# An antibody Fv against a DUF2623 family protein

## The covered surface

The target is a DUF2623 family protein from Enterobacterales, and the sequence here may be one domain of it. The antibody Fv covers a mostly helical surface, where hydrophobic side chains mix with polar ones, together with a short polar loop beside it. All structures and binding outcomes here are computed predictions, with no laboratory measurement behind them.

Target sequence: MSNFFGMGLIAGINSQEPYSSQHITRYCEDFRRGYVIGYTHSLMQLSGDSELVTRVAGSLTQKYGLNKETMMEIYTEFQQDSSVSSFISGYTAAA

Starting Fv: VH: EVQLQQSGAELVRPGASVKLSCKASGYTFTERPMHWVKQTPVHGLEWIGAISLGRGLIVYNQKFKGKATLTADISSTTAYMELRSLTSEDSAVYFCISKNPLGTEDYWGQGTTLTVSS VL: DIVMTQSPSSLAVSAGEKVTLSCKSSQSLLSKLLGYNALAWYQQKPGLSPTLLIYWASNRHSGVPDRFTGSGSGTDFTLTITSVQAEDLAVYYCKQYSKGHTFGGGTKLEIK

This is the structural model for those sequences.
């Protein structure tokens, strides 16, 4: 009965400082995807800045070794005002 | 138990600056952003901004950029809001608020009344 | 920016009556991925700080009486008080927290 995506989601929402690239390696890919989504969801509520949020999503996707295209599709489908260029900018800068 | 203790009422002259404080206790200070809200009879409640030490981020409502500056001191668990170039429109009650990230808990300070008068 | 509109601005009712307060947002507050609306209701009694009444549009905060019900989704939200009591004299604010934070203008409830 494990929901690693949901566990990651809650952990991400509750994080202020994001997990380090070393620490996140303890968790499976489903957890890491949930974590990035939860972290940026909370950041959007705080900041109201979709460009920042989408750029952070790209950055964490790269740092956590997540599939770029899968994560990019999530943000462009489910987050208002997100842009491919902001996501790619964050992803590329973290490389 | 989370508690927010705000500084006392202020009476200041137009053109001056004031720095309001909000002492937090009962939680790990860096785990929650501190929000600030202005209340007037005309506008009701208005969100000013928030400081998140854990994210390294300070955010402002566009209306209050240039007016308000948010800071915090981790060692004293105290958040501050400085209001500059005061006018009578800045006369209000100001609240600090600690919210959990899920939005299921709010703790409000008691409010600080600021009166800007010649 | 998300605009929040509350109506009515004020009303007066007799104790025991049902009241419905409206809150509308200019943009949807529903997180389709997370399955909740980022909308809260606050109660502010005279001379006191606001207190959280409802979170996620419909969840009562701890200690809030059953007569308070939040409902709605997307852009249209209501707060219903099914049997108003004298202690419910307050201003009621809605607030969105989907994208930054924005309060509605408030609804003042008076008891005749």

HC and LC mark the antibody's heavy and light chains, and residues without either tag belong to the target. Numbering runs sequentially along each chain, with no antibody numbering scheme.

At the start, HC CDR2 meets the loop at Gln16 and the helix from Tyr39 to Ser47, while HC CDR3 lies against Ile13 and Asn14. LC CDR1 covers Leu9, Ile37, His41, Gln45 and Phe78, and LC CDR3 runs alongside Met44 and Gln45. Each variant is made from the running best and compared with it, beginning with this Fv.

## The heavy-chain loops and their neighbours

HC Leu102Ser leaves the modelled interface about as good as before, and is not kept. The leucine in CDR3 rests against Ile13, whereas the small, polar serine only grazes Ile13, Asn14 and Gln45. That hydrophobic contact appears dispensable, although shifts elsewhere, including a new backbone hydrogen bond from HC Thr30 to Gln16, may offset its loss.

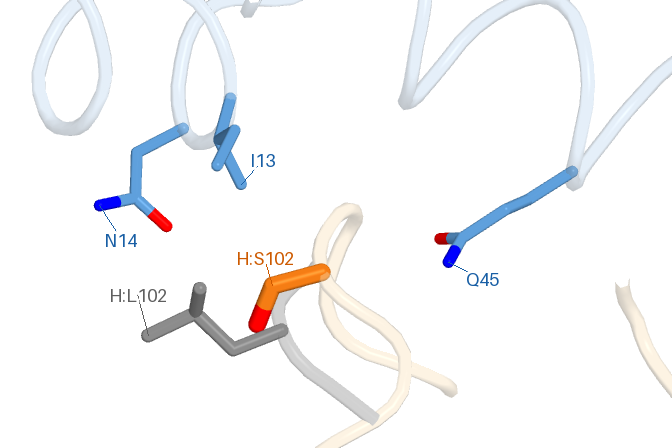
HC Leu102Ser near Ile13, Asn14 and Gln45, with the old side chain gray, the new one orange and the target's residues blue. Throughout, dashed lines are the polar contacts of just the one model drawn; the discussion ignores those that don't recur across predictions.

The combination of HC Leu57Phe, HC Leu102Ser, LC Ser31Asp and LC Ala38Asp is disfavored by the calculation. The phenylalanine reaches Leu43 and Leu52, which the leucine contacts little or not at all, and the serine sits clear of the target. LC Asp31 and LC Asp38 hydrogen-bond to His41 and Gln45 respectively, while LC Tyr36 loses its bonds to both. The aspartates may be displacing a better partner.

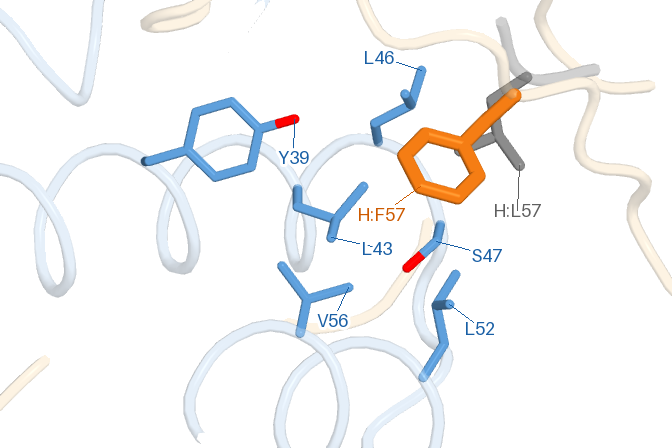
HC Leu57Phe with Leu43, Leu46, Ser47 and Leu52.

With HC Pro101Arg, the Fv is less likely to bind, by the model. Arginine keeps the proline's contacts with Ile13 and Asn14 and extends to Gln16. However, HC Ser52 loses its hydrogen bond to Gln16, and LC Leu33 leaves Ile37. A long, flexible side chain in place of the rigid ring may unsettle CDR3 and crowd its neighbours.

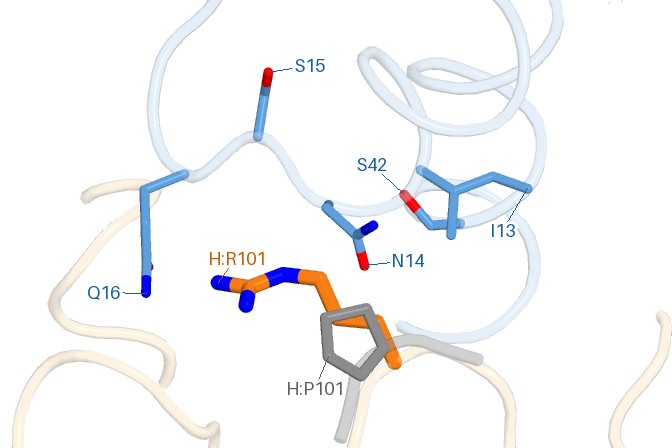
HC Pro101Arg beside Ile13, Asn14, Gln16 and Ser42.

HC Arg55Tyr makes no real difference to the prediction, so the arginine stays. Both side chains lie against Gln16, Tyr39, Ser42 and Leu43. Tyrosine trades the hydrogen bonds to Ser42 and the Ser15 backbone for one to the Leu43 backbone, and also touches Leu46. This CDR2 site seems to suit a large side chain with a polar tip, charged or not.

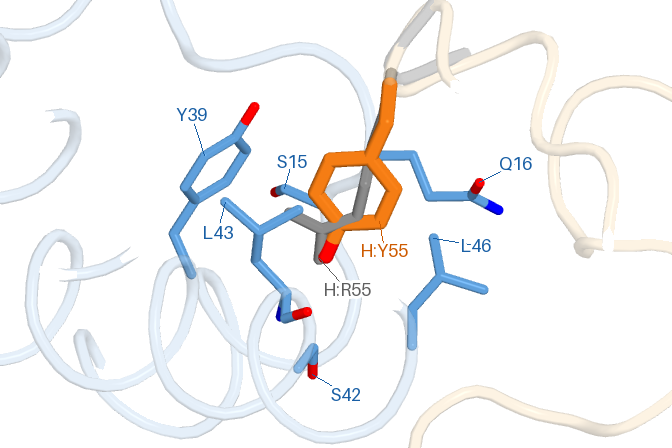
HC Arg55Tyr among Ser15, Gln16, Tyr39, Ser42, Leu43 and Leu46.

## The CDR3 loops around Met44 and Gln45

The calculation is indifferent to LC Ser98Thr, which is not carried forward. Serine and threonine both only brush Met44 and Gln45, so the extra methyl group finds little to do.

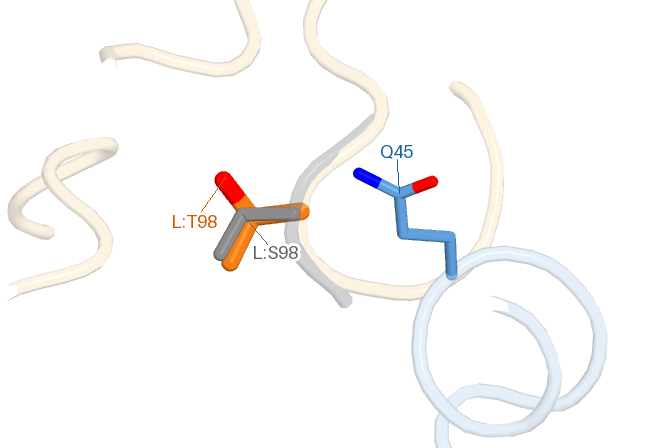
LC Ser98Thr near Gln45.

When HC Glu31Ser, HC Gly56Ser, HC Leu102Ser and HC Gly103Tyr are made together, the modelled interface improves, and this variant becomes the running best. HC Tyr103 lays its ring against Gln45, where glycine has no side chain to offer, and the HC Pro101 backbone gains a hydrogen bond to Ser42. HC Ser31 remains marginal at Gln16, HC Ser56 stays off the target, and HC Ser102 gives up close contact with Ile13. Since HC Leu102Ser alone is neutral, the tyrosine is a plausible contributor, but its effect is not isolated.

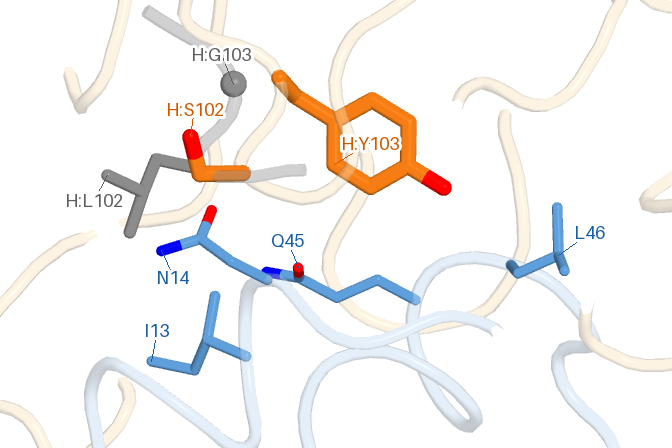
HC Leu102Ser and HC Gly103Tyr with Ile13, Asn14, Gln45 and Leu46.

LC Lys99His is neither favored nor disfavored, and the lysine is retained. Histidine preserves the contact with Met44 but gives up both the contact with Gly48 and the salt bridge to Asp81. The charge pair therefore seems to add little, as is common where salt bridges compete with water.

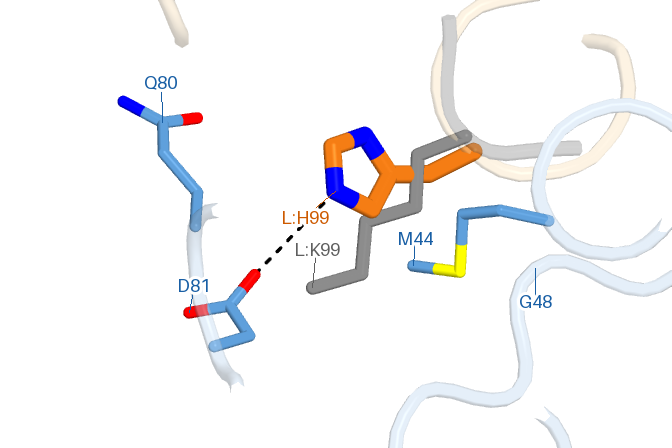
LC Lys99His near Met44, Gly48 and Asp81.

The next variant combines HC Ser52Asp and LC Ala38Ser with the reversions HC Ser102Leu and HC Tyr103Gly, and the modelled interface deteriorates. HC Asp52 sits against hydrophobic Leu46, a poor setting for a charge, and lacks the serine's bond to Gln16. The Ile13 contact returns, but the ring against Gln45 and the HC Pro101 bond to Ser42 are gone. LC Ser38 bonds to Gln45 while LC Tyr36 ceases to, echoing the earlier aspartate. Any of these changes could contribute.

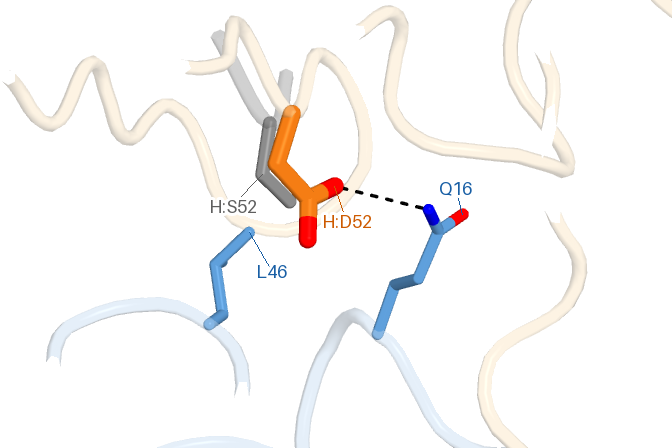
HC Ser52Asp with Gln16 and Leu46.

HC His35Lys, LC Tyr36His, LC Tyr97Lys and LC Lys99Pro together make the Fv far less likely to bind, by the model. No reliable placement emerges, so the new contacts cannot be read. The substitutions remove the tyrosine that bonds to His41 and Gln45, put lysines at positions near Leu46 and Gln45, and constrain the LC CDR3 backbone with proline. Their separate effects are unknown.

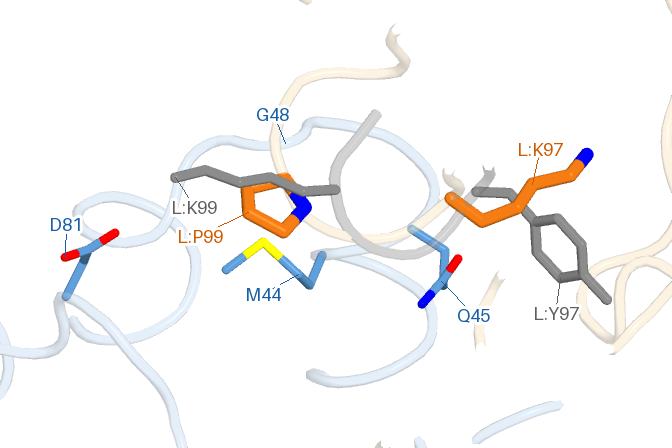
LC Lys99Pro and LC Tyr97Lys with Met44, Gln45, Gly48 and Asp81.

A variant carrying HC Ser31Ile, HC Tyr103Arg, LC Ser28Ile and LC Tyr97Phe is strongly disfavored by the calculation. HC Arg103 makes no lasting contact in place of the ring on Gln45, and HC Pro101 loses its hold on Asn14 and Ser42. Neither isoleucine finds a hydrophobic partner on the target. LC Phe97 engages Gln45 more closely than the tyrosine, including through its backbone, but this apparently cannot offset the looser HC CDR3.

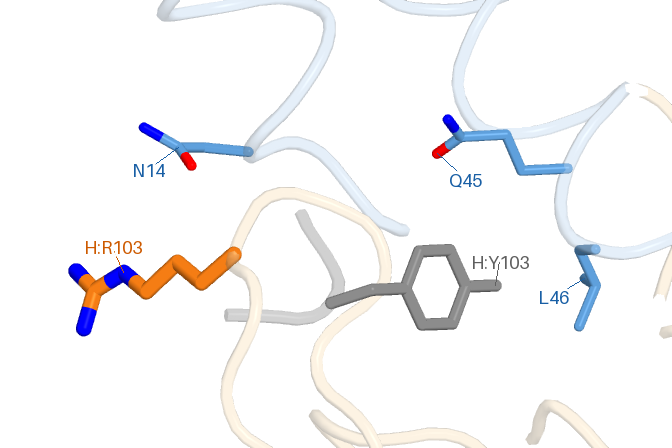
HC Tyr103Arg near Asn14, Gln45 and Leu46.

With HC Leu57Asp, HC Ser102Thr, LC Ala38Leu and LC Gly100Lys, the modelled interface deteriorates sharply, and the model cannot settle on how the Fv sits. In the running best, LC Gly100 forms backbone-to-backbone hydrogen bonds with Met44 and Gln45, a close approach that may leave no room for lysine. HC Asp57 also puts a charge where leucine meets Leu52. Both explanations are inferences from the unmodified structure.

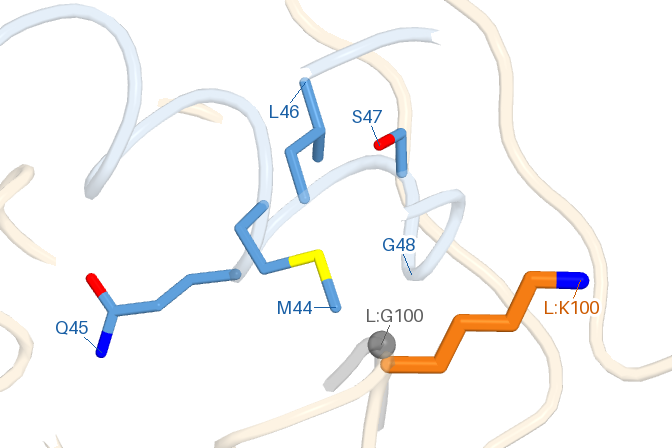
LC Gly100Lys beside the stretch from Met44 to Gly48.

## The rim and the surrounding loops

The calculation disfavors the set HC Gly54Phe, HC Tyr103Asn, LC Leu33Ile and LC His101Gln. HC Phe54 presses against Gln16, which the glycine only skims, and HC Ser52 loses its bond to that residue. HC Asn103 replaces ring packing with a hydrogen bond to Gln45, while HC Pro101 slips off Asn14. On the light chain, isoleucine touches Phe78 as well as Ile37, and glutamine keeps the histidine's bond to the Gln45 backbone. The cost thus seems more likely to lie in the heavy chain.

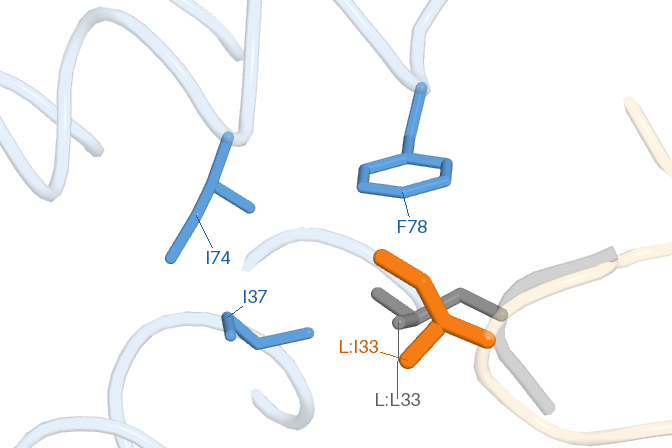
LC Leu33Ile with Ile37, Ile74 and Phe78.

LC Asn59Thr, in CDR2, makes the Fv more likely to bind, by the model, and joins the running best. Neither asparagine nor threonine has a persistent contact with the target, so the contacts do not explain the gain. An indirect effect on loop shape is possible.

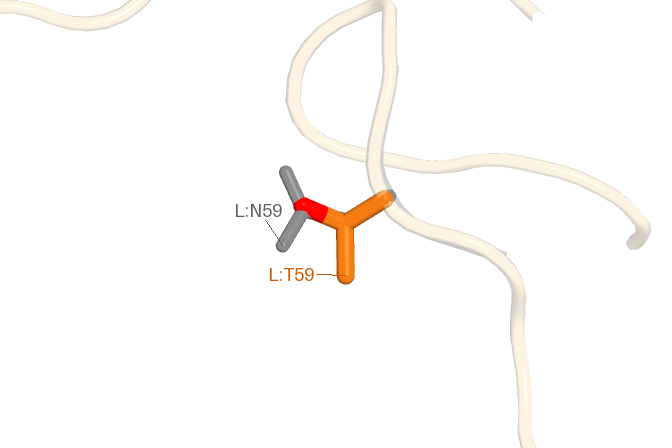
LC Asn59Thr, with no target residue close enough to be drawn.

Combining LC Leu33Ile, LC Tyr36Trp, LC Tyr97Leu and LC Ser98Gly causes a large deterioration in the modelled interface. Tryptophan lies against Ile13, abandoning the tyrosine's packing with His41 and its hydrogen bonds to His41 and Gln45. LC Ile33 still covers Ile37 and Phe78, LC Leu97 adds a backbone bond to Gln45, and LC Gly98 stays peripheral. Losing the tyrosine's hydroxyl and ring position is a likely cost, though the HC Gly54 backbone bond to Glu17 also disappears.

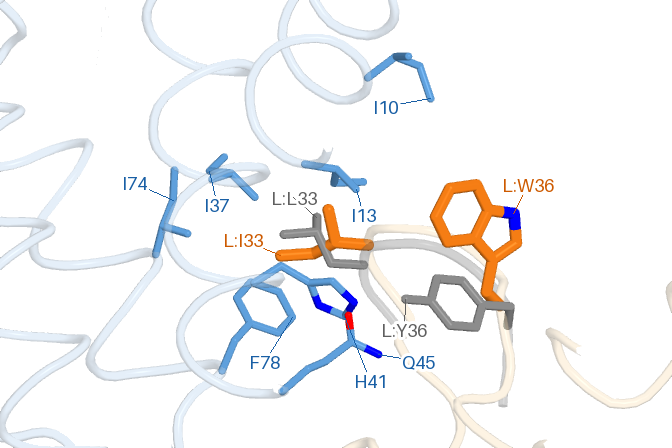
LC Leu33Ile and LC Tyr36Trp with Ile13, Ile37, His41, Gln45 and Phe78.

After HC Lys99Ile, the model rates binding about as likely as before, and the substitution is dropped. Neither side chain at this CDR3 position engages the target. HC Pro33 gains contact with Gln16 and HC Tyr103 bonds to the Leu46 backbone, without any clear benefit.

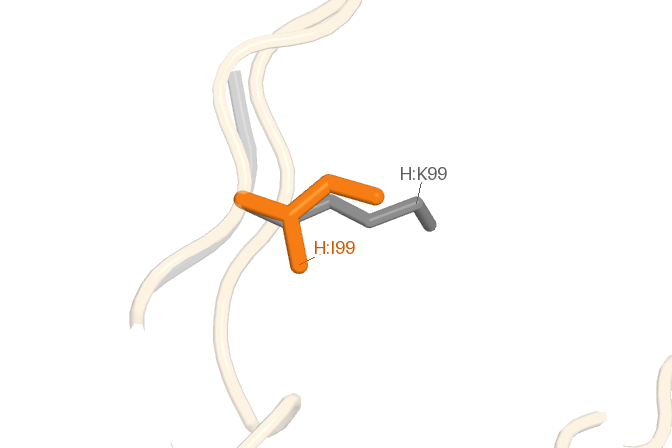
HC Lys99Ile, with no target residue near enough to be shown.

HC Pro101Arg, now made alongside HC Tyr103 and LC Thr59, is again disfavored. Arginine touches Asn14 and Gln16 but lacks the proline's backbone bond to Ser42. As before, HC Ser52 lets go of Gln16 and LC Leu33 of Ile37. The same losses in both backgrounds support the inference that a compact residue fits better here.

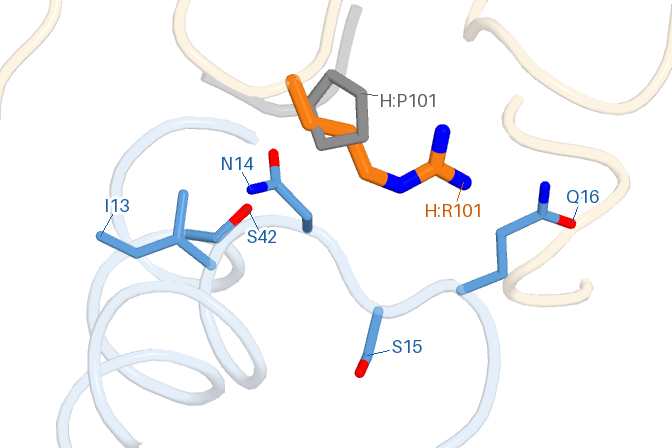
HC Pro101Arg with Asn14, Ser15, Gln16 and Ser42.

The Fv with HC Val59Trp, LC Lys32Leu, LC Leu33Ile and LC Lys99Tyr is much less likely to bind, by the model. Tryptophan extends the valine's footprint on Leu46 and Ser47 to Leu43 and Leu52, but HC Arg55 loses its packing with Ser42 and Leu43, and HC Gly54 its bond to Glu17. The bulky ring may be pushing HC CDR2 out of place. LC Leu32 gains Phe78, LC Ile33 loses Ile37, and LC Tyr99 keeps the Met44 contact.

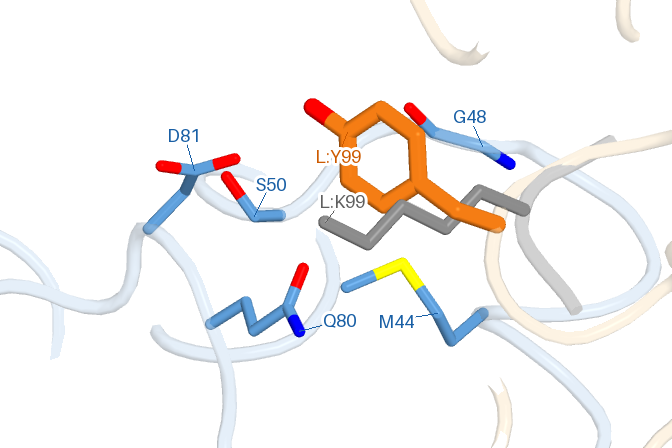
LC Lys99Tyr near Met44, Gly48 and Asp81.

Under LC Tyr97Gln alone, the modelled interface deteriorates. The tyrosine has only a glancing contact with Gln45, and the glutamine adds a backbone hydrogen bond to it. Yet LC Tyr36 loses its own bond to Gln45, LC Leu33 leaves Ile37, and HC Gly54 separates from Glu17. The tyrosine may therefore matter mainly by supporting the surrounding loops.

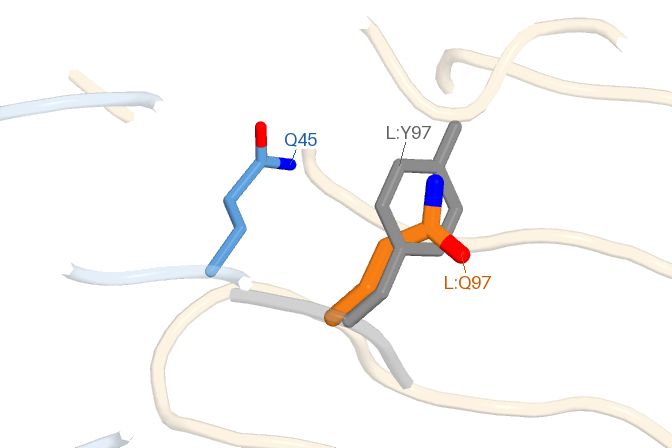
LC Tyr97Gln beside Gln45.

## The whole interface

The best design overall carries HC Glu31Ser, HC Gly56Ser, HC Leu102Ser, HC Gly103Tyr and LC Asn59Thr. The calculation favors it over the starting Fv, with moderate confidence in the predicted interface.

Final Fv: VH: EVQLQQSGAELVRPGASVKLSCKASGYTFTSRPMHWVKQTPVHGLEWIGAISLGRSLIVYNQKFKGKATLTADISSTTAYMELRSLTSEDSAVYFCISKNPSYTEDYWGQGTTLTVSS VL: DIVMTQSPSSLAVSAGEKVTLSCKSSQSLLSKLLGYNALAWYQQKPGLSPTLLIYWASTRHSGVPDRFTGSGSGTDFTLTITSVQAEDLAVYYCKQYSKGHTFGGGTKLEIK

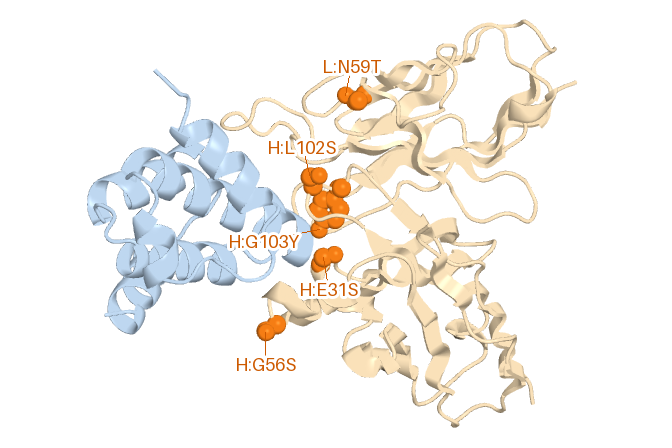
The final complex, with the target pale blue, the binder pale orange and the side chains that differ from the start as orange spheres.

The predictions favor a binder that surrounds the helix from His41 to Leu46, especially Gln45. LC Tyr36 supplies a ring and hydroxyl for His41 and Gln45, HC Tyr103 an aromatic face, and LC Gly100 a close backbone approach. Compact HC Pro101 fits between Asn14 and Ser42. Tyrosine is preferred at LC 97 despite its slight direct contact, and threonine at LC 59 for reasons the contacts leave open.

At the Gln16 and Glu17 loop, the favored designs keep small HC Ser52 and HC Gly54 for hydrogen bonding, with a large, polar-tipped arginine or tyrosine at HC 55. Medium aliphatic side chains cover the hydrophobic patches: HC Leu57 at Leu52, HC Val59 at Leu46, LC Leu33 at Ile37 and Phe78, and LC Leu34 at Leu9. Neither leucine at HC 102 nor a salt bridge to Asp81 appears necessary.

The clearest substitutions to avoid, by the model, are HC Pro101Arg and LC Tyr97Gln. Evidence from combined substitutions also cautions against replacing LC Tyr36, HC Tyr103 or LC Gly100, adding polar competitors for Gln45 at LC 38, and putting bulk or negative charge into HC CDR2. Across these predictions, a new contact seldom pays when it displaces those already holding the loops against the target.